Scientist: The target is a dual specificity protein phosphatase-like protein from Tepidiforma: MLEDSSLEHLPPVLRPRASLVLPGGAIPYIHTSIWMGGAHTLQGETIHPAAISASWLVDCAGEMPGTYRAAAAAHLSCVFADLEARFLPSRHILPVVDRLTEAVIDPGAAPPAVYIMCSHGMNRSGLVTGLLLRRLGFAADEAIARIRAARRGALSNDSFVDLIRRA

The starting minibinder is: VLEFEDVDLEELKEYLVSMIRNPDSDSEEARYFLRAYIHIVFFYYEDDEDELRETIREIIEVLQEYEGFEELFEELAEDHPRFPLFLR

Backbone model:
Amino acid sequence: MLEDSSLEHLPPVLRPRASLVLPGGAIPYIHTSIWMGGAHTLQGETIHPAAISASWLVDCAGEMPGTYRAAAAAHLSCVFADLEARFLPSRHILPVVDRLTEAVIDPGAAPPAVYIMCSHGMNRSGLVTGLLLRRLGFAADEAIARIRAARRGALSNDSFVDLIRRA
Amino acid sequence: VLEFEDVDLEELKEYLVSMIRNPDSDSEEARYFLRAYIHIVFFYYEDDEDELRETIREIIEVLQEYEGFEELFEELAEDHPRFPLFLR
């Protein structure tokens, strides 16, 4: 358990927070809960390090504390800038989305949770979350609506919204 | 399922240079994008040391002009141990 040693060194405002976008069991045969959040945000629930230890962590900003990165069952680096879509490293992002999809649909090895994280938990994590939801069969408008309902202000980058719609 | 055009690293670099050299730009936002750019460069050129070195050297002057560079340097060196080697 990482609770005492890892939490005592982090001020509360710096602890990562996440919001639940898709509860496990919401769609048939998908038992993984999909969370979205940020390393530097006041929205959402503080992620306890123990919750990370069985979960996959997708790090879209490179800002997750080392204790979270080390504790996660899997850590996928997916660092990119919150700019227009023409600046996106598709060769970096798309394989991560594919790997997330494969993990979530694996009936014997799916993690209980995936945490898709960036800095503020709004655009970069929103893009990756949206693309994952599309791969899981959600229509574009439903994927976008779920993300925006889970995190106020999410998906304010119109280029990222357009990519989710075209998925 | 989804395919979208990959980033043009030269175009991204030009955008970042203009941001750093614009006195009205947000310094924290610049740090953020510089960090992302370096991560992408290391990812794309991990197996091509000549291209990696050339690419880093092309932006190194701009990196050193960024006021937050010392703090950013420590973060980048932790994530990419080879990064400090290109500053010499």
């Amino acid at each position: 358990m990482l609770e005492d040693s890892s939490l005592e060194h982090l001020p509360p405002v710096l602890r990562p927070r996440a919001s639940l976008v898709l509860p496990g069991g919401a769609i048939p045969y998908i038992h993984t809960s999909i969370w979205m959040g940020g390393a530097h945000t006041l929205q959402g629930e503080t992620i306890h390090p123990a919750a990370i230890s069985a979960s996959w962590l997708v790090d879209c900003a490179g800002e997750m504390p080392g204790t979270y990165r080390a504790a996660a069952a899997a850590h996928l680096s997916c660092v990119f800038a919150d700019l227009e879509a023409r600046f996106l490293p598709s060769r970096h992002i798309l394989p991560v989305v594919d790997r997330l999809t494969e993990a979530v649909i694996d009936p014997g090895a799916a993690p209980p949770a995936v945490y898709i994280m960036c800095s503020h938990g709004m655009n970069r994590s929103g893009l990756v979350t949206g693309l994952l939801l599309r791969r899981l069969g959600f229509a574009a408008d439903e994927a976008i609506a779920r993300i925006r309902a889970a995190r106020r202000g999410a998906l304010s980058n119109d280029s990222f919204v357009d990519l989710i719609r075209r998925a | 399922v989804l395919e979208f055009e990959d980033v043009d690293l030269e175009e991204l670099k030009e955008y970042l240079v203009s941001m750093i050299r614009n006195p009205d730009s947000d310094s924290e936002e610049a740090r953020y994008f510089l960090r992302a750019y370096i991560h992408i460069v290391f990812f794309y050129y991990e197996d091509d040391e000549d291209e990696l070195r050339e690419t880093i050297r092309e932006i190194i002057e701009v990196l050193q002009e960024y006021e937050g560079f010392e703090e950013l340097f420590e973060e980048l060196a932790e994530d990419h141990p080879r990064f400090p080697l290109f500053l010499r």

All structures and binding effects here are computed rather than measured.

Could F33Y, in the binder's second helix, strengthen binding?

Colleague: Yes, it is predicted to. F33 rests on the target's loop residues A81 and L83, while tyrosine keeps only L83. Its added hydroxyl finds no hydrogen-bond partner on the target, so the contacts don't explain the gain. This candidate becomes the parent.

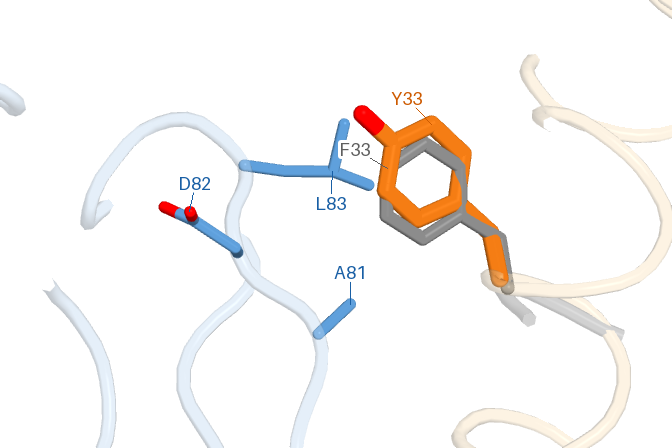
F33Y beside target A81, D82 and L83, with the old side chain gray, the new one orange and target residues blue. Only one of the repeated predictions is pictured each time, with dashes for its possible hydrogen bonds; the text goes by what most predictions agree on, which may be fewer bonds.

Scientist: How does F4Y/V7A/Y44L alter the interaction?

Colleague: It is predicted to weaken greatly, with no reliable pose, so the parent stays. In the binder's opening loop, F4 lies against target L88, S90, L94 and L163, and V7 against F87, L88 and P89. Binder Y44, in the second helix, covers target P89 and R91. Adding polarity at one hydrophobic contact and shrinking two others could each hurt, but this candidate can't separate them.

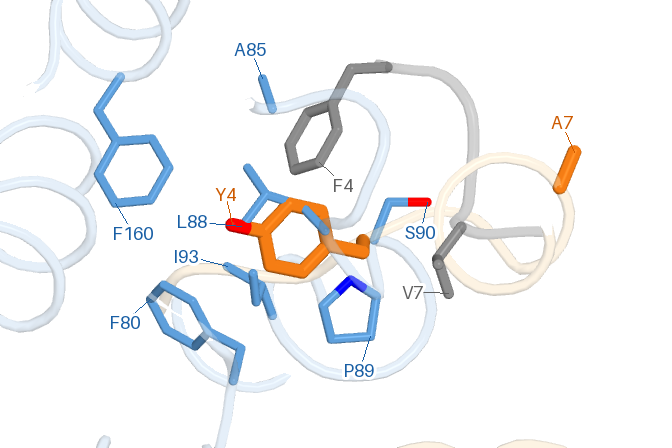
F4Y and V7A overlaid on the parent's pose, near target F80, L88, P89 and S90.

Scientist: What would you anticipate from E5D/D6E, in that opening loop?

Colleague: A steep predicted decline, without a dependable pose. Binder E5 only grazes the target, but D6 forms a salt bridge with target R91 and a hydrogen bond to the S90 backbone. Both mutations preserve charge, so side-chain length probably matters, though neither is tested alone. Both are dropped.

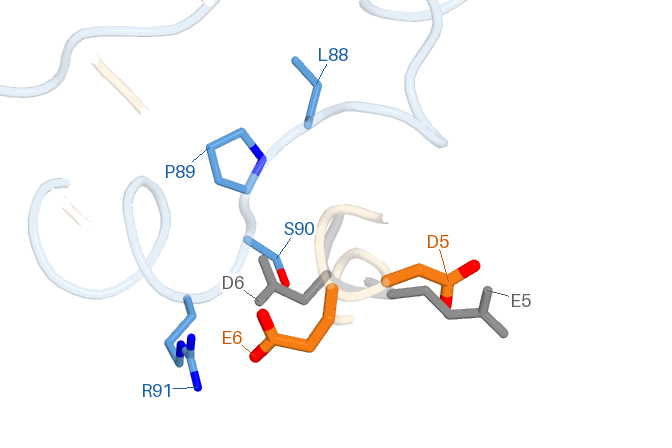
E5D and D6E near target L88, P89, S90 and R91.

Scientist: Is Y44L by itself an upgrade over the parent?

Colleague: No, it's a large predicted downgrade, and the binder finds no convincing placement. Leucine is shorter and branched, and probably can't replace the flat ring lying on target P89 and R91. This mutation could alone account for the earlier triple's result, leaving F4Y and V7A unjudged. Y44 stays.

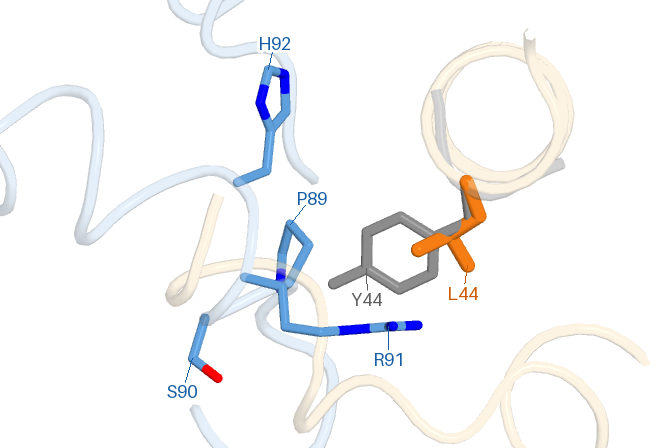
Y44L overlaid on the parent's pose, near target P89, R91 and H92.

Scientist: Could V7F boost binding?

Colleague: No, it is predicted to reduce binding sharply, and no trustworthy pose emerges. Binder V7 nestles against target F87, L88 and P89 while its backbone hydrogen-bonds to that of L88. A bulky ring may push the two backbones apart, so the parent keeps valine.

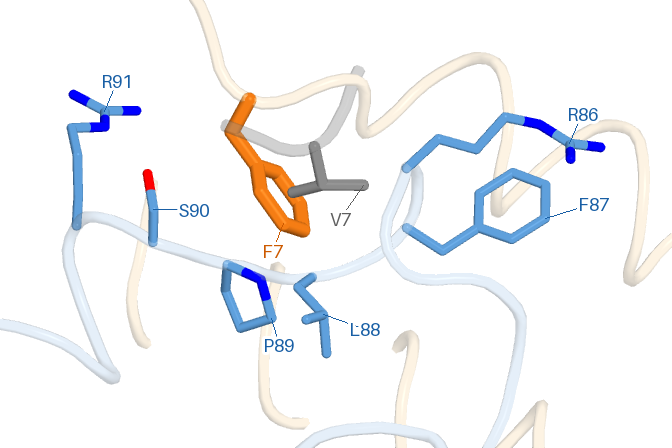
V7F overlaid on the parent's pose, near target F87, L88 and P89.

Scientist: What does Y32F/R35M/A36L, along the second helix, do to the interaction?

Colleague: The prediction is a much weaker interaction with no settled pose, so the parent is unchanged. Binder Y32 hydrogen-bonds to target R124, R35 does so to the G62 backbone, and A36 sits against F80 and A81. The mutations remove those hydrogen-bonding groups and add bulk where space may be tight. Their shares of the loss are unknown.

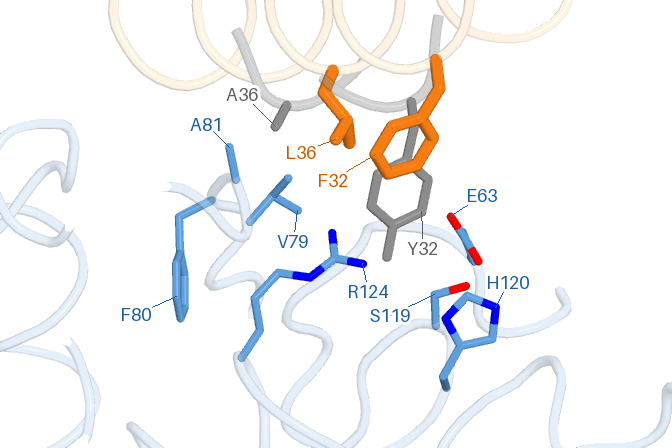
Y32F and A36L near target F80, A81, S119 and R124.

Scientist: If you tried L12Y/F43Y/Q64R, what would you expect?

Colleague: A predicted improvement, and all three carry forward. In the binder's first helix, Y12 keeps leucine's contact with target F87 and adds L83. In the second, F43 touched only target H92, whereas Y43 also lies along S77, C78 and V79, hydrogen-bonding to S77 and the backbones of the other two. Binder position 64, in the third helix, has no lasting contact either way. Y43 looks the likeliest contributor, since its hydroxyl suits exposed backbone, but it isn't isolated.

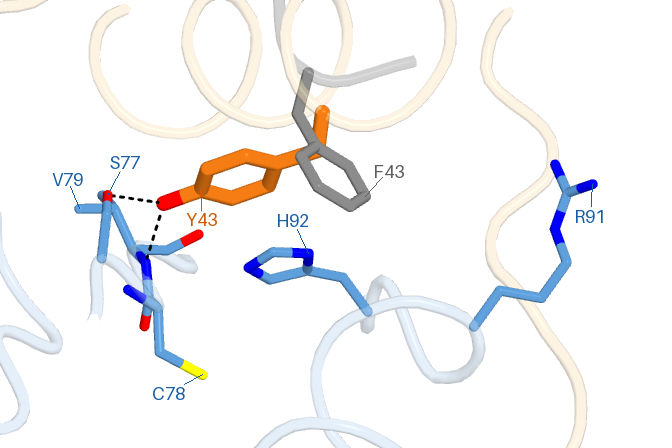
F43Y near target S77, C78, V79 and H92.

Scientist: Is Y12L/Y33F/Y43F an upgrade?

Colleague: No, it's a major downgrade in the predictions. Binder position 12 loses target L83, and position 43 retreats to H92, giving up its hydrogen bonds. Position 33 touches target A81 and L83 with either ring. This is the starting design plus Q64R, which suggests that the tyrosines as a group supplied the gains. They stay.

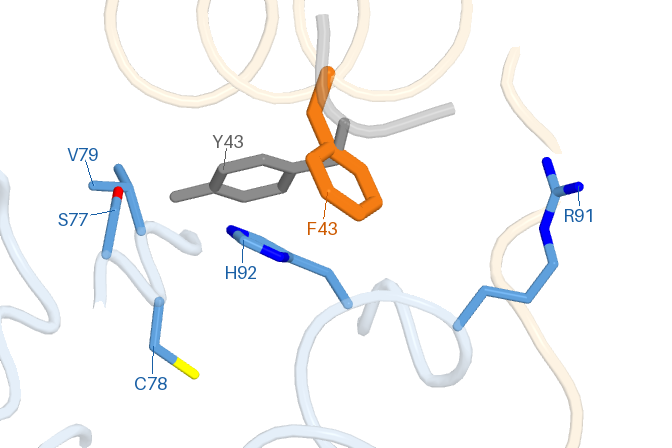
Y43F near target S77, C78, V79 and H92.

Scientist: Could L2N/Y33I strengthen binding?

Colleague: No, predicted binding stays about level, so the parent stands. Near the binder's tip, N2 loses leucine's contact with target R166. I33 holds target L83 but not A81, and binder Y12 slips off L83. Meanwhile binder Y32 picks up target A81 and the D82 backbone, and E78, in the binder's fourth helix, pairs with target R69. These shifts may cancel out.

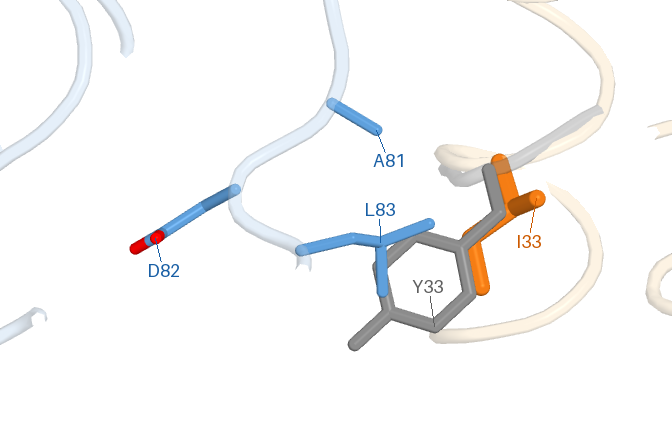
Y33I beside target A81, D82 and L83.

Scientist: How does L2N/Y32S change the interaction?

Colleague: It is predicted to strengthen, making this the new parent. Binder N2 gives up target R166 and just brushes L94. Y32 merely skims target E63 in the outgoing parent, whereas S32 hydrogen-bonds to R124. Binder R35 gains a salt bridge with target E63, perhaps because serine frees room. Binder Y12 again leaves target L83, and E78 again pairs with R69. Those last shifts and L2N also occurred in the level candidate, which points toward Y32S without proving it.

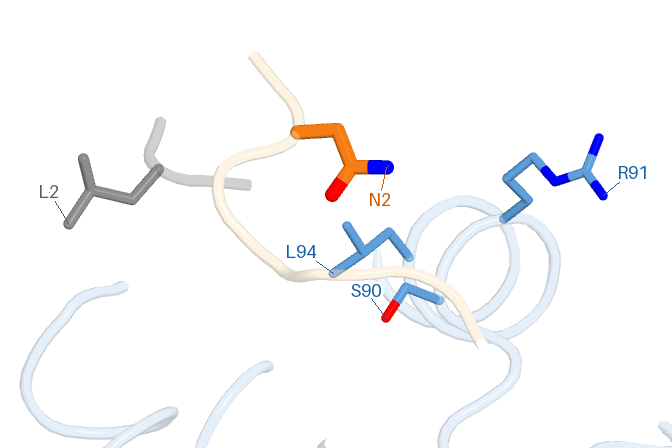
L2N near target S90, R91 and L94, with the old binder overlaid on the new pose.

Scientist: What outcome would you anticipate for D6Q?

Colleague: A large predicted decline. Glutamine still touches target R91 and hydrogen-bonds to it and S90, but loses aspartate's salt bridge and bonds to the target backbone. Binder F4 also leaves target L131, and Y43 loses its bond to C78. Together with E5D/D6E, this suggests that the site prefers a side chain both short and negative. D6 stays.

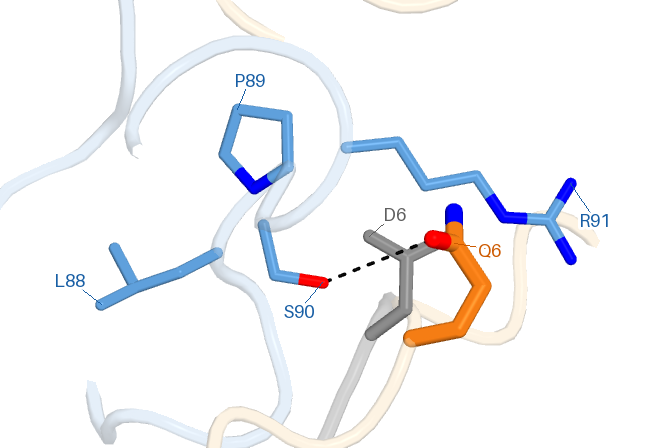
D6Q near target P89, S90 and R91.

Scientist: Is Y15F/Y33I/Y44L an upgrade over the parent?

Colleague: No, it's modelled as a severe downgrade with no credible pose, and is discarded. Binder Y15, in the first helix, covers target L83 and F87, Y33 covers A81 and L83, and Y44 covers P89 and R91. Y44L was already very damaging alone, so we learn little about the other mutations.

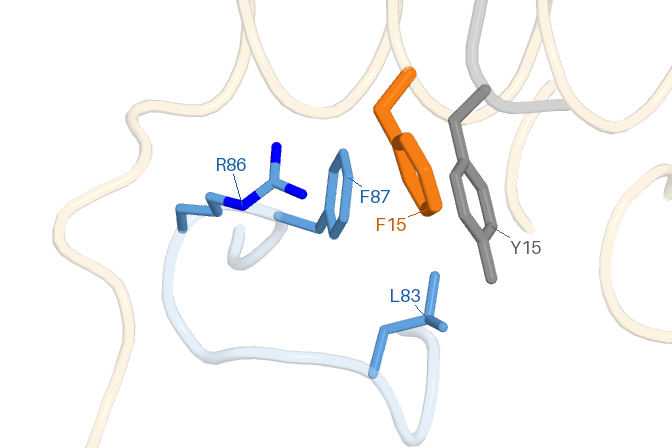
Y15F overlaid on the parent's pose, near target L83, R86 and F87.

Scientist: Could D8E, in the opening loop, boost binding?

Colleague: No, it is expected to weaken binding greatly. Binder D8 hardly reaches target R86, and glutamate makes no stable contact, so local contacts don't explain the loss. Farther away, binder Y43 loses its bonds to target S77 and C78, and new bonds to target S90 and the backbones of A81 and R91 apparently don't compensate. Aspartate may help shape the loop leading into the first helix, and the parent keeps it.

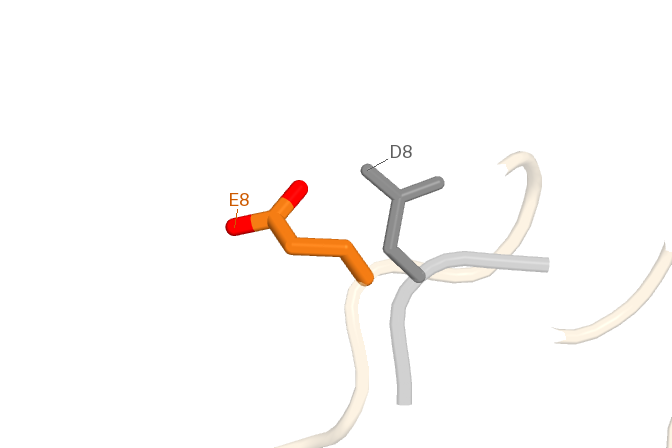
D8E, with no target residue near enough to be drawn.

Scientist: How does Y43D/Y44M affect the interaction?

Colleague: It is predicted to diminish. Binder D43 touches only target H92, abandoning S77 through V79, and M44 keeps R91 but loses P89. The salt bridge from binder E78 to target R69 also goes. Both replacements probably cover too little surface, though methionine, unlike leucine in earlier candidates, appears with a pose intact. The parent remains.

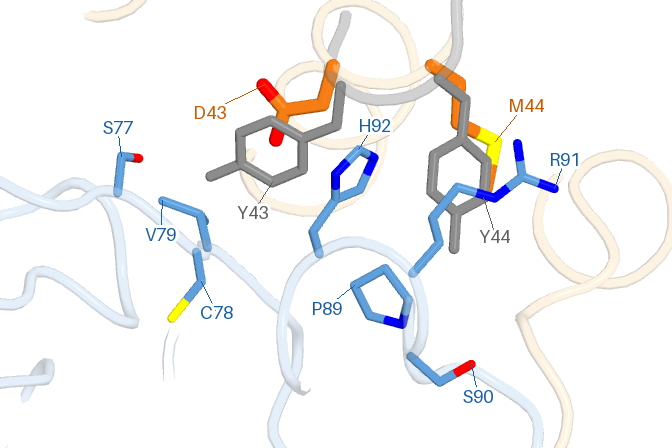
Y43D and Y44M near target S77, V79, P89, R91 and H92.

Scientist: What would you expect from D8Y?

Colleague: A sharp predicted decline, with no reliable pose. The binder has only its faint touch on target R86 to lose here. Since both a longer acid and an aromatic ring fare badly, a structural role for D8 seems plausible, and it is retained.

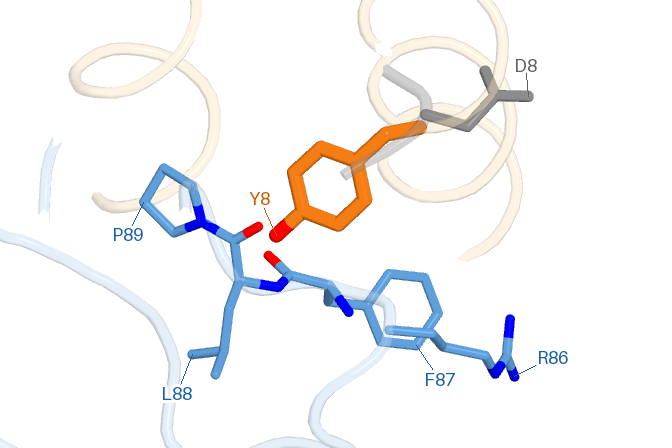
D8Y overlaid on the parent's pose, near target R86, F87, L88 and P89.

Scientist: Which design comes out best overall?

Colleague: The one carrying L2N/L12Y/Y32S/F33Y/F43Y/Q64R, predicted to bind far better than the start, with a confidently modelled interface: VNEFEDVDLEEYKEYLVSMIRNPDSDSEEARSYLRAYIHIVFYYYEDDEDELRETIREIIEVLREYEGFEELFEELAEDHPRFPLFLR

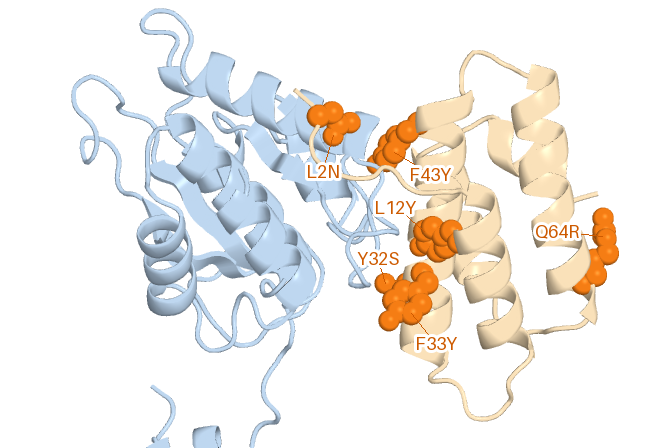
The final complex, with the target pale blue, the binder pale orange and side chains that differ from the start as orange spheres.

Scientist: What does this target want from a binder?

Colleague: The predictions favor a close fit around the target's stretch from S77 to L94. In the binder's opening loop, that means hydrophobic F4 against target L94, L131 and L163, short acidic D6 at S90 and R91, compact V7 beside L88, and aspartate at position 8 despite its scant contact.

On the binder's helices, they favor tyrosines at 12, 15 and 33 over the target's A81, L83 and F87 patch, Y44 on P89 and R91, and Y43 hydrogen-bonding along S77 to V79. Small A36 fits against target F80 and A81. Around these, binder S32 meets target R124, R35 pairs with E63, E11 with R86, and E78 and D79 with R69, though none of these polar contacts is tested alone.

The predictions argue against lengthening or neutralizing binder D6, enlarging V7 or D8, and giving up the tyrosines at 43 and 44. Even a mutation that preserves charge can carry a large predicted cost.